# Reading a Binder Interface on a Bacterial Aldoketomutase

## The surface under the binder

The surface covered here belongs to a bacterial aldoketomutase, an enzyme also known as glyoxalase I. It is a mixed patch: helical stretches offer charged and aromatic side chains, while strands and loops offer glycines, prolines and exposed backbone. The binder is a small protein of three helices.

Target sequence: MDRLKFKFVHNNFNVLELGRSMYFYEEALGLKEIRRITAEDGSFILVYLGDGESPFELELTWLRDRKEPYNLGDNEFHLAFAVKDFEAARAKHREMGCIVYENEKMGIYFIADPDGYWLEILPMLPLKK

Starting design: GLTEEELRRRLREAFREMFREARQAAKESGGSNLAFARFMASAENVRLIERLQRELREFLRRQ

Modelled complex:
Amino acid sequence: MDRLKFKFVHNNFNVLELGRSMYFYEEALGLKEIRRITAEDGSFILVYLGDGESPFELELTWLRDRKEPYNLGDNEFHLAFAVKDFEAARAKHREMGCIVYENEKMGIYFIADPDGYWLEILPMLPLKK
Amino acid sequence: GLTEEELRRRLREAFREMFREARQAAKESGGSNLAFARFMASAENVRLIERLQRELREFLRRQ
């Protein structure tokens, strides 16, 4: 038995406004709330979003006392999502206005959420090179 | 009164315009993610989204 085996479980984004982020993730990516943890004194809320299939979750952290936008530094990280109908997703994200980068050579693009976190969108089919 | 479809359309349009302007703010600042985030967090934008989401929740509660 491998007692030191680790599994991916979630990624976290701290968000300035919980409602707008939950709306964005449902509209752009179809992610829905699975569960939440609310501090008894109201100081934080953790919302866990899922795609209904994967065990991996996206954690949104809201801190009551954080009033300033988060500075993401160089912003050299991202979370990726695959989609079956890539062109339909691209058209939807273009209409939403959230596309921030497109790489036609690699067949991918990026959207930004309301806090500026980059999300990579790629087709479910294998990339051909 | 506004229908669910109309409230959802207004939310989509508000987000689209906010994203467009936030991308422009970032472009004008050399690609700054902080400029993007500051624009999205302006008091006017926060109030608009909160109002529309509240109106949609109230409409859905009546159904």

Helix 1 of the binder runs over the target's Y23 and R20 with L11 and F15, reaches E95 and M96 with R16, and meets F24, G97, C98, D113 and P114 with F19. Its R23 packs on V100 and hydrogen-bonds to the backbone of G97. Helix 2 places N33 by the backbone of G73, L34 on N71, F36 on G116 and M40 on P114. Helix 3 sets V46 and E50 near E17, I49 on R20 and Q53 at G19.

All structures and all changes in binding described here are computed, not measured. The first working design is the starting design, and each variant is compared with the working design of its moment.

## Helix 2 above P114 and G116, and helix 1 beside E95

Problem: F36 lies in the middle of helix 2. The variant F36R exchanges an aromatic ring for a long, positively charged chain. What happens to the complex?

Solution: F36R is predicted to destabilize the complex strongly, so the working design stays as it is. In that design the binder's F36 packs on the target's G116. With R36, the model finds no placement of the binder that can be trusted, so there are no new contacts to read. A likely reason is that a charged chain is a poor substitute for a greasy ring against this glycine.

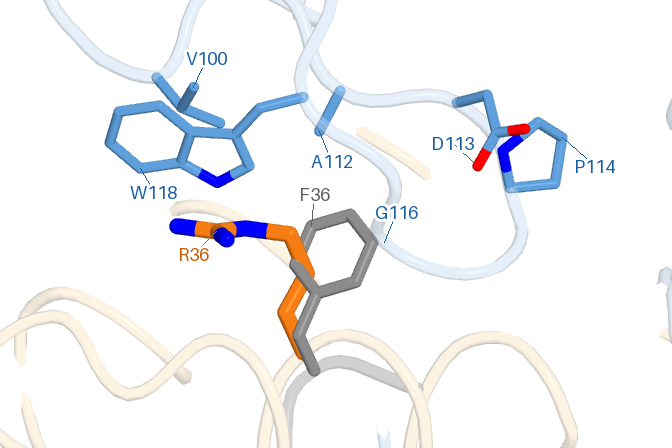
Close-up of F36R near the target's V100, A112, D113, P114, G116 and W118, with the old side chain gray, the new one orange and the target's residues blue. These views use one predicted model apiece and draw its polar contacts as dashes; the discussion ignores those that don't recur across predictions.

Problem: M40 sits one turn further along helix 2. In M40Y, a flexible, greasy chain gives way to a bulkier aromatic one with a hydroxyl group. Does the site accept it?

Solution: Predicted affinity is far lower, and M40 is kept. The methionine packs on the target's P114, while its backbone hydrogen-bonds to R20. The tyrosine variant yields no reliable pose, so the fate of these contacts is unknown. The rigid ring may simply not fit the space that the slim methionine fills.

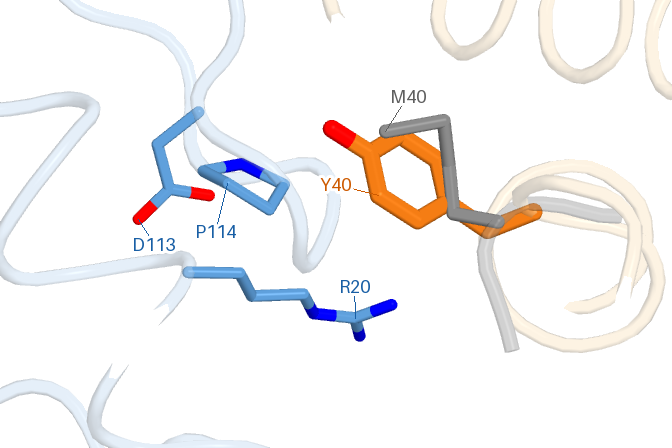
Close-up of M40Y with the target's R20, D113 and P114.

Problem: R16, in helix 1, faces the target's E95 and M96. The variant R16E reverses its charge from positive to negative. How much does this matter?

Solution: R16E is predicted to be harmless, with binding about the same; the working design does not change. The arginine's side chain hydrogen-bonds to the backbone of E95 and packs on E95 and M96, whereas E16 keeps only the packing on M96. On charge alone, a glutamate near E95 looks unfavorable, so the contacts do not explain why the loss costs so little.

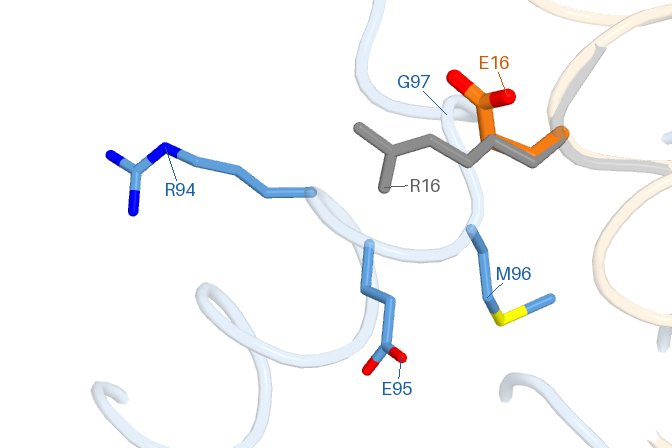
Close-up of R16E with the target's R94, E95, M96 and G97.

## Helix 2 between G73 and R20

Problem: A41 is a small residue within helix 2. What does the replacement A41P do, given that proline restricts the backbone?

Solution: This replacement is predicted to be very harmful, and the alanine stays. A41 makes only slight contact with the target's L16, R20 and P69, so little is at stake in the side chain itself. The proline variant gives no dependable pose. The probable cause is the helix: proline has no backbone N–H to give to a helical hydrogen bond, and it tends to kink or break a helix.

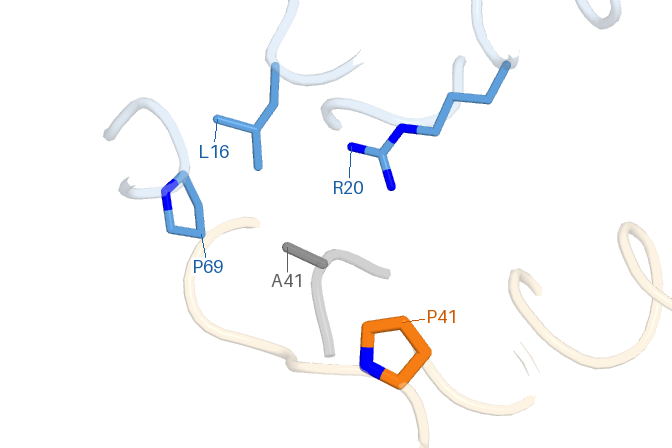
Close-up of A41P, the variant laid onto the earlier design's pose, with the target's L16, R20 and P69.

Problem: N33 lies near the start of helix 2, by a target loop. In N33F, a small polar amide becomes a large aromatic ring. Is the exchange worthwhile?

Solution: N33F is predicted to destabilize the complex, so N33 remains in the working design. The asparagine's side chain hydrogen-bonds to the backbone of the target's G73. The phenylalanine instead packs on N75 and W118. It finds new neighbors, then, but it cannot replace the lost hydrogen bond, which is a plausible reason for the decline.

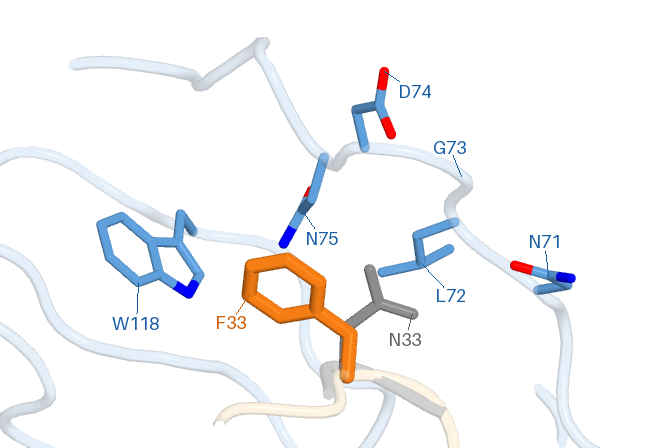
Close-up of N33F with the target's N71, L72, G73, D74, N75 and W118.

Problem: Position 40 comes up again, this time with M40I. The new side chain is also greasy, but it is shorter and branched close to the backbone. Is that near enough to methionine?

Solution: Predicted affinity drops sharply, and the methionine is retained. As before, the binder's M40 packs on P114 and uses its backbone to hydrogen-bond to R20; the isoleucine variant produces no trustworthy pose. Greasiness alone does not seem to be enough here. Together with M40Y, this result suggests that the long, unbranched shape of methionine matters.

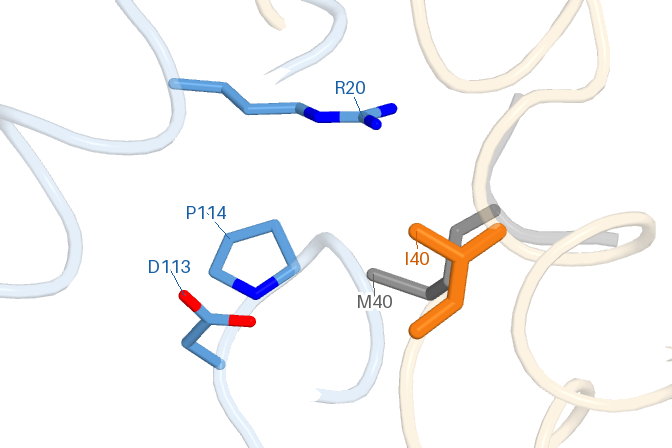
Close-up of M40I with the target's R20, D113 and P114.

## Helices 1 and 3 around R20 and Y23

Problem: F15 is part of helix 1's greasy face. F15W enlarges the aromatic side chain. Does a bigger ring system bring better binding?

Solution: F15W is predicted to be harmful, and the working design keeps F15. The phenylalanine packs on the target's R20 and Y23; the tryptophan packs on both and adds F24 and P114. Elsewhere, R16 loses its hydrogen bond to the backbone of E95, F19 loses P114, and Q53 trades G19 for Y23. The larger side chain perhaps gains its own contacts by disturbing its neighbors.

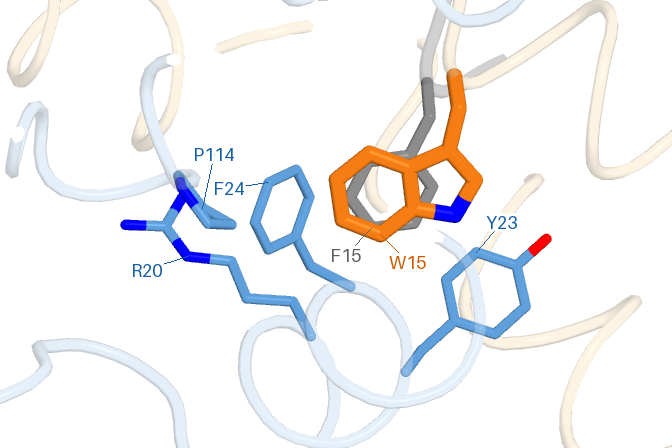
Close-up of F15W with the target's R20, Y23, F24 and P114.

Problem: R12, also in helix 1, is positively charged. R12K preserves the charge but changes the group that carries it. Does the complex notice?

Solution: Binding is predicted to be about the same, and R12 stays. The arginine only grazes the target's Y23. In the variant, the backbone of K12, not its side chain, hydrogen-bonds to Y23. Since the charge is unchanged and the original contact is slight, a neutral outcome is unsurprising.

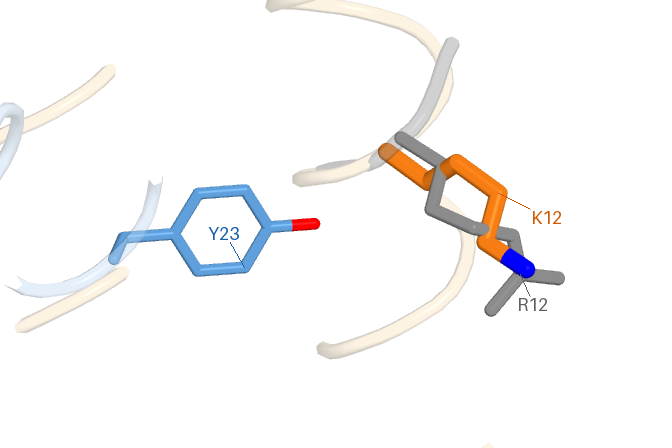
Close-up of R12K with the target's Y23.

Problem: Q53 is on helix 3, near the end of the binder. Q53L replaces a polar amide with a greasy side chain of similar size. Which suits the site better?

Solution: Q53L is predicted to stabilize the complex, and it joins the working design. The glutamine hydrogen-bonds to the backbone of the target's G19 and packs on that residue. The leucine gives up the hydrogen bond, keeps the packing on G19 and adds Y23. Greasy contact with an aromatic ring probably repays the lost polar one.

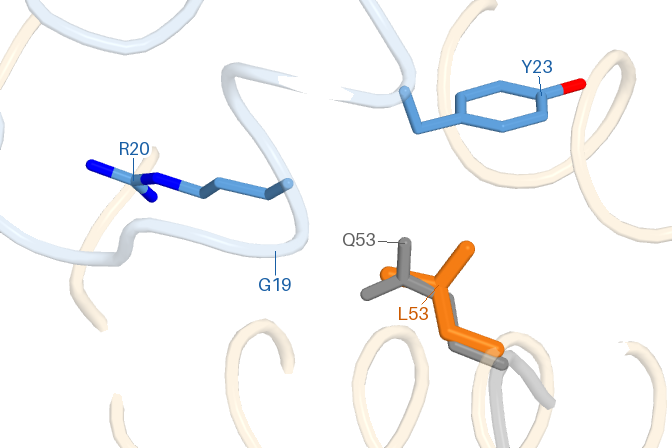
Close-up of Q53L with the target's G19, R20 and Y23.

## Helix 2 beside N71 and G73

Problem: The working design now carries L53. A37 is another small residue in helix 2, and A37P puts a proline there. What follows?

Solution: A37P is predicted to destabilize the complex severely, and the alanine is kept. A37 lightly touches the target's P69, Y70 and D115; P37 lightly touches Y70, L72 and G73. The whole pose shifts. M18 gains packing on R20 and P114, and R23 gains a hydrogen bond to the backbone of I99, but F19 loses P114, R23 loses V100 and L34 loses N71. A proline-disturbed helix is the likeliest root of this.

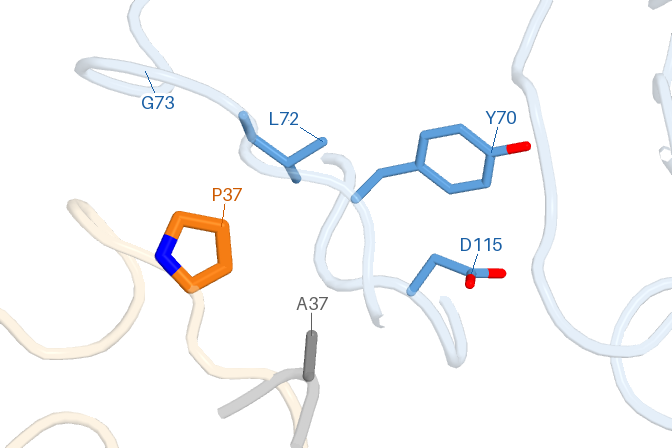
Close-up of A37P, the old binder laid onto the new pose, with the target's Y70, L72, G73 and D115.

Problem: Position 33 returns with N33Q. The amide group is the same, but it sits on a longer chain. Does the extra length help or hinder?

Solution: Predicted affinity is higher, so Q33 enters the working design beside L53. Before the change, N33 hydrogen-bonds to the backbone of L72 and G73 and packs on L72. Q33 hydrogen-bonds to the backbone of Y70, L72 and D115, and packs on L72 and G116. The longer chain appears to keep the useful polarity while reaching more of the target.

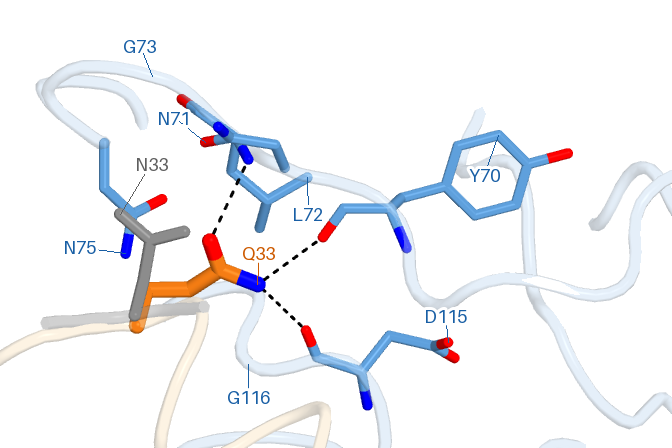
Close-up of N33Q with the target's Y70, N71, L72, G73, N75, D115 and G116.

## From Y23 to E17 and F24

Problem: L11 lies early in helix 1. L11I keeps the same atoms but moves the branch closer to the backbone. Does this subtle reshaping matter?

Solution: The replacement is predicted to be harmless, with no real change in affinity, and L11 stays. Leucine and isoleucine both pack on the target's Y23. Two greasy side chains of equal size seem interchangeable here.

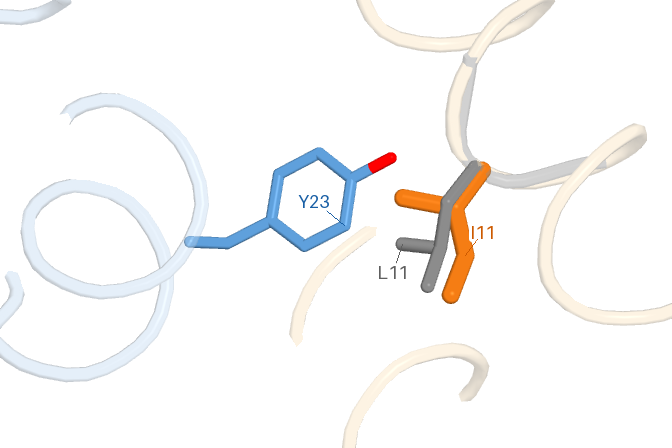
Close-up of L11I with the target's Y23.

Problem: E50, on helix 3, sits near the target's E17, and both are negatively charged. E50L removes the binder's charge and puts a greasy chain in its place. Is that an improvement?

Solution: E50L is predicted to be harmful, and the glutamate remains. L50 has only a faint contact with E17. Removing the clash of like charges might be expected to help, so the contacts do not fully explain the loss. One possibility is that a greasy side chain is poorly matched to a charged neighbor.

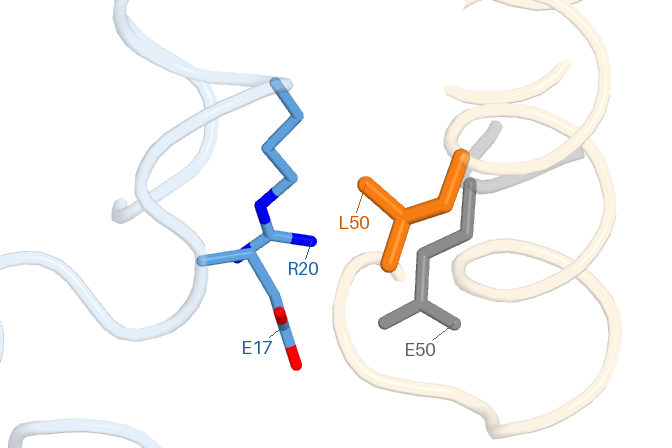
Close-up of E50L with the target's E17 and R20.

Problem: F19 is one of the most heavily engaged residues of helix 1. F19Y retains the ring and adds a hydroxyl group. What does the new group bring?

Solution: Predicted affinity is about the same, so F19 is kept. The phenylalanine packs on the target's F24, G97, C98, D113 and P114. The tyrosine still packs on F24, G97 and C98, and its side chain hydrogen-bonds to the backbone of A112 and D113, but its packing on D113 and P114 is gone. Elsewhere, R23 no longer packs on V100. The gains and losses may roughly cancel.

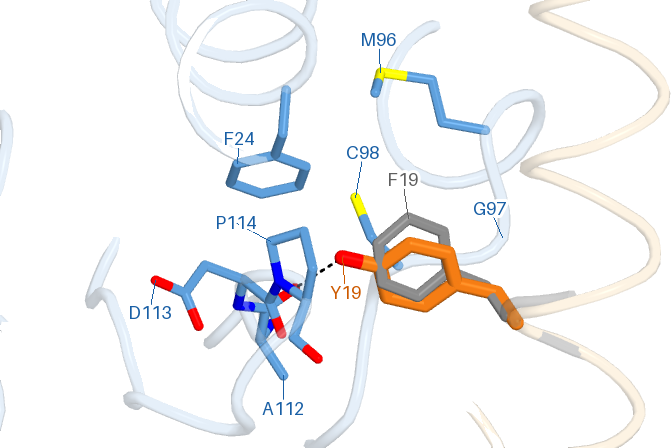
Close-up of F19Y with the target's F24, M96, G97, C98, A112, D113 and P114.

## Helices 1 and 2 at G116, R20 and N71

Problem: Position 36 is tested again, now with F36A, which trims the aromatic ring to a single methyl group. Can the surrounding contacts carry the load?

Solution: F36A is predicted to destabilize the complex greatly, and the phenylalanine stays. In the current working design F36 packs on the target's A112 and G116; A36 holds no steady contact. R8 gains a salt bridge with E27, M18 packs on P114 and L53 on R20, yet R23 loses V100, Q33 loses G116 and I49 loses R20. Alanine is probably too small to fill the place of the ring.

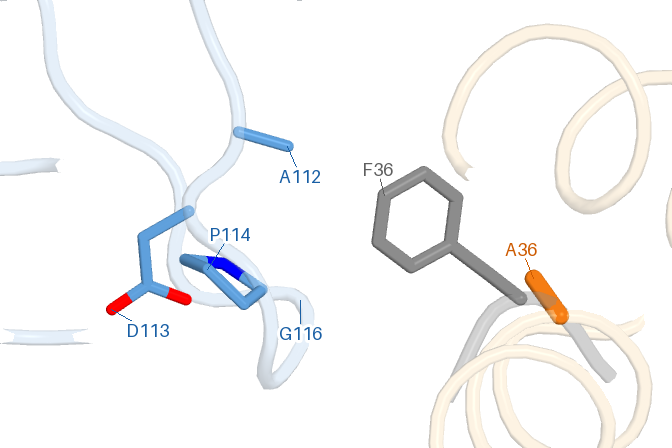
Close-up of F36A with the target's A112, D113, P114 and G116.

Problem: F15W comes back, but the design around it now has L53 and Q33. Does the new setting change the verdict on tryptophan?

Solution: Predicted affinity is lower once more, and F15 keeps its place. The tryptophan again packs on the target's R20, Y23, F24 and P114, where the phenylalanine packs on R20 and Y23 alone. This time I49 loses its packing on R20, and L53 loses G19. The same inference holds: extra bulk at position 15 may come at the expense of nearby residues.

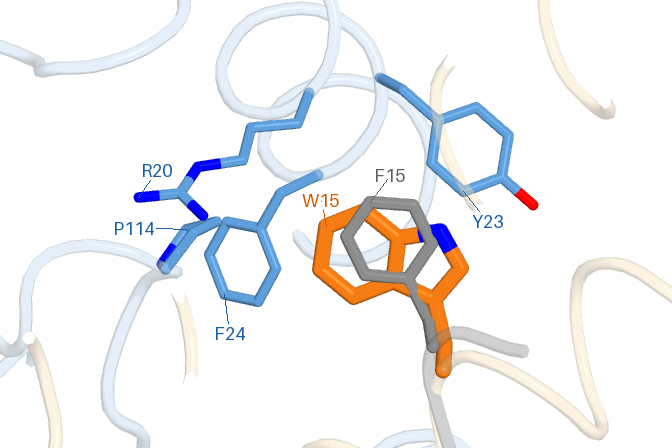
Close-up of F15W, in the updated working design, with the target's R20, Y23, F24 and P114.

Problem: L34, on helix 2, faces a target loop. L34M substitutes a longer, more flexible greasy chain. What is the effect?

Solution: L34M is predicted to be neutral, and the leucine remains. Either side chain packs on the target's N71. Q33 loses its packing on G116, with no clear cost. The site probably tolerates both because each offers a similar greasy surface.

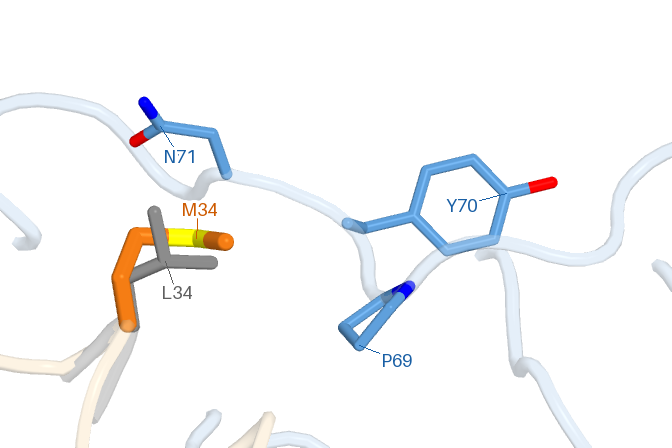
Close-up of L34M with the target's P69, Y70 and N71.

## E17 and the start of helix 1

Problem: Position 50 reappears with E50R, which turns the binder's negative charge positive opposite E17. How does the complex respond?

Solution: E50R is predicted to stabilize the complex, and R50 is added to the working design. The glutamate it replaces sets a like charge close to the target's E17, whereas the arginine forms a salt bridge with it. Opposite charges attract, which is the natural explanation. It also fits the E50L result, since leucine has no charge to offer E17.

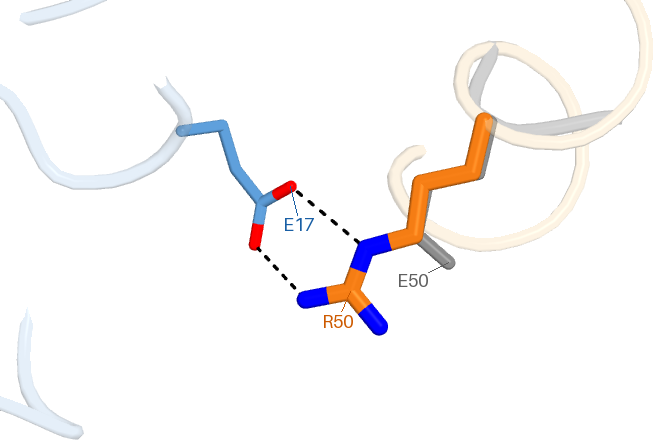
Close-up of E50R with the target's E17.

Problem: R9 is near the beginning of helix 1. R9A cuts a long charged side chain down to a methyl group. Is anything lost?

Solution: Nothing much, it seems: R9A is predicted to be harmless, with binding about the same, and R9 is retained. Neither the arginine nor the alanine makes steady contact with the target, which agrees with the neutral result.

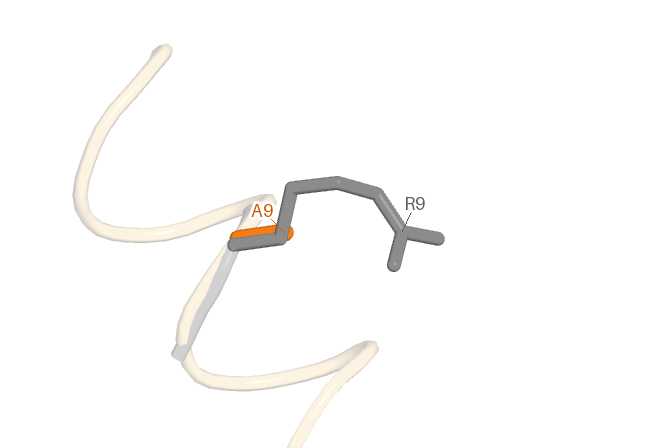
Close-up of R9A, where no target residue is close enough to be drawn.

The best design overall is therefore the one that carries Q53L, N33Q and E50R together. Its predicted affinity is far higher than that of the starting design, and its modelled interface is confident.

Final design: GLTEEELRRRLREAFREMFREARQAAKESGGSQLAFARFMASAENVRLIRRLLRELREFLRRQ

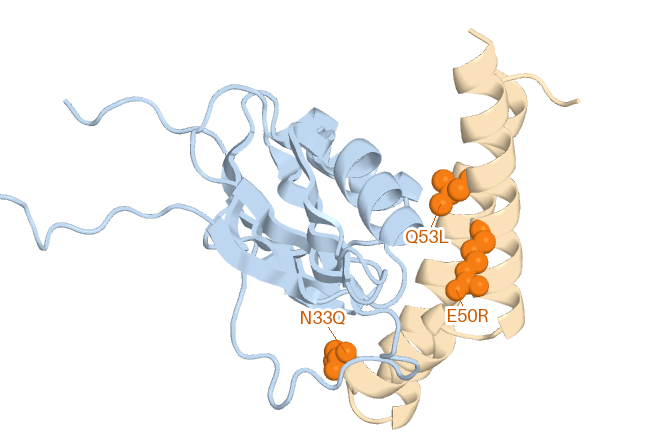
The whole final complex, with the target pale blue, the binder pale orange, and the side chains that differ from the start shown as orange spheres.

## What this target wants from a binder

The predictions favor a greasy core with well-placed polar and charged contacts around it. Helix 2 carries the most sensitive positions. Position 36 wants phenylalanine against the target's A112 and G116, as both a charged and a tiny substitute fare very badly. Position 40 wants methionine by P114 and R20, since neither a bulky aromatic nor a branched chain is accepted. Positions 37 and 41 touch the target only lightly, yet proline is very harmful at each, so the helix is best left unbroken.

Position 33 favors a polar side chain that can hydrogen-bond to exposed loop backbone. Glutamine is predicted to do better than asparagine, and phenylalanine worse. Around Y23, greasy side chains suit positions 11 and 53, and phenylalanine at position 15 is preferred to tryptophan in both settings tried. More contacts for one residue do not guarantee a better complex.

Opposite the target's E17, position 50 favors a positive charge; a negative one is less good, and a greasy one is worse still. Other sites are more forgiving: positions 9, 12, 16, 19 and 34 each accept the one replacement tried there, although the tolerance for a glutamate at position 16 remains unexplained. What the predictions advise against is proline within helix 2, lost aromatic bulk at position 36, oversized rings at position 15, and greasy side chains where the target offers backbone or charge at positions 33 and 50.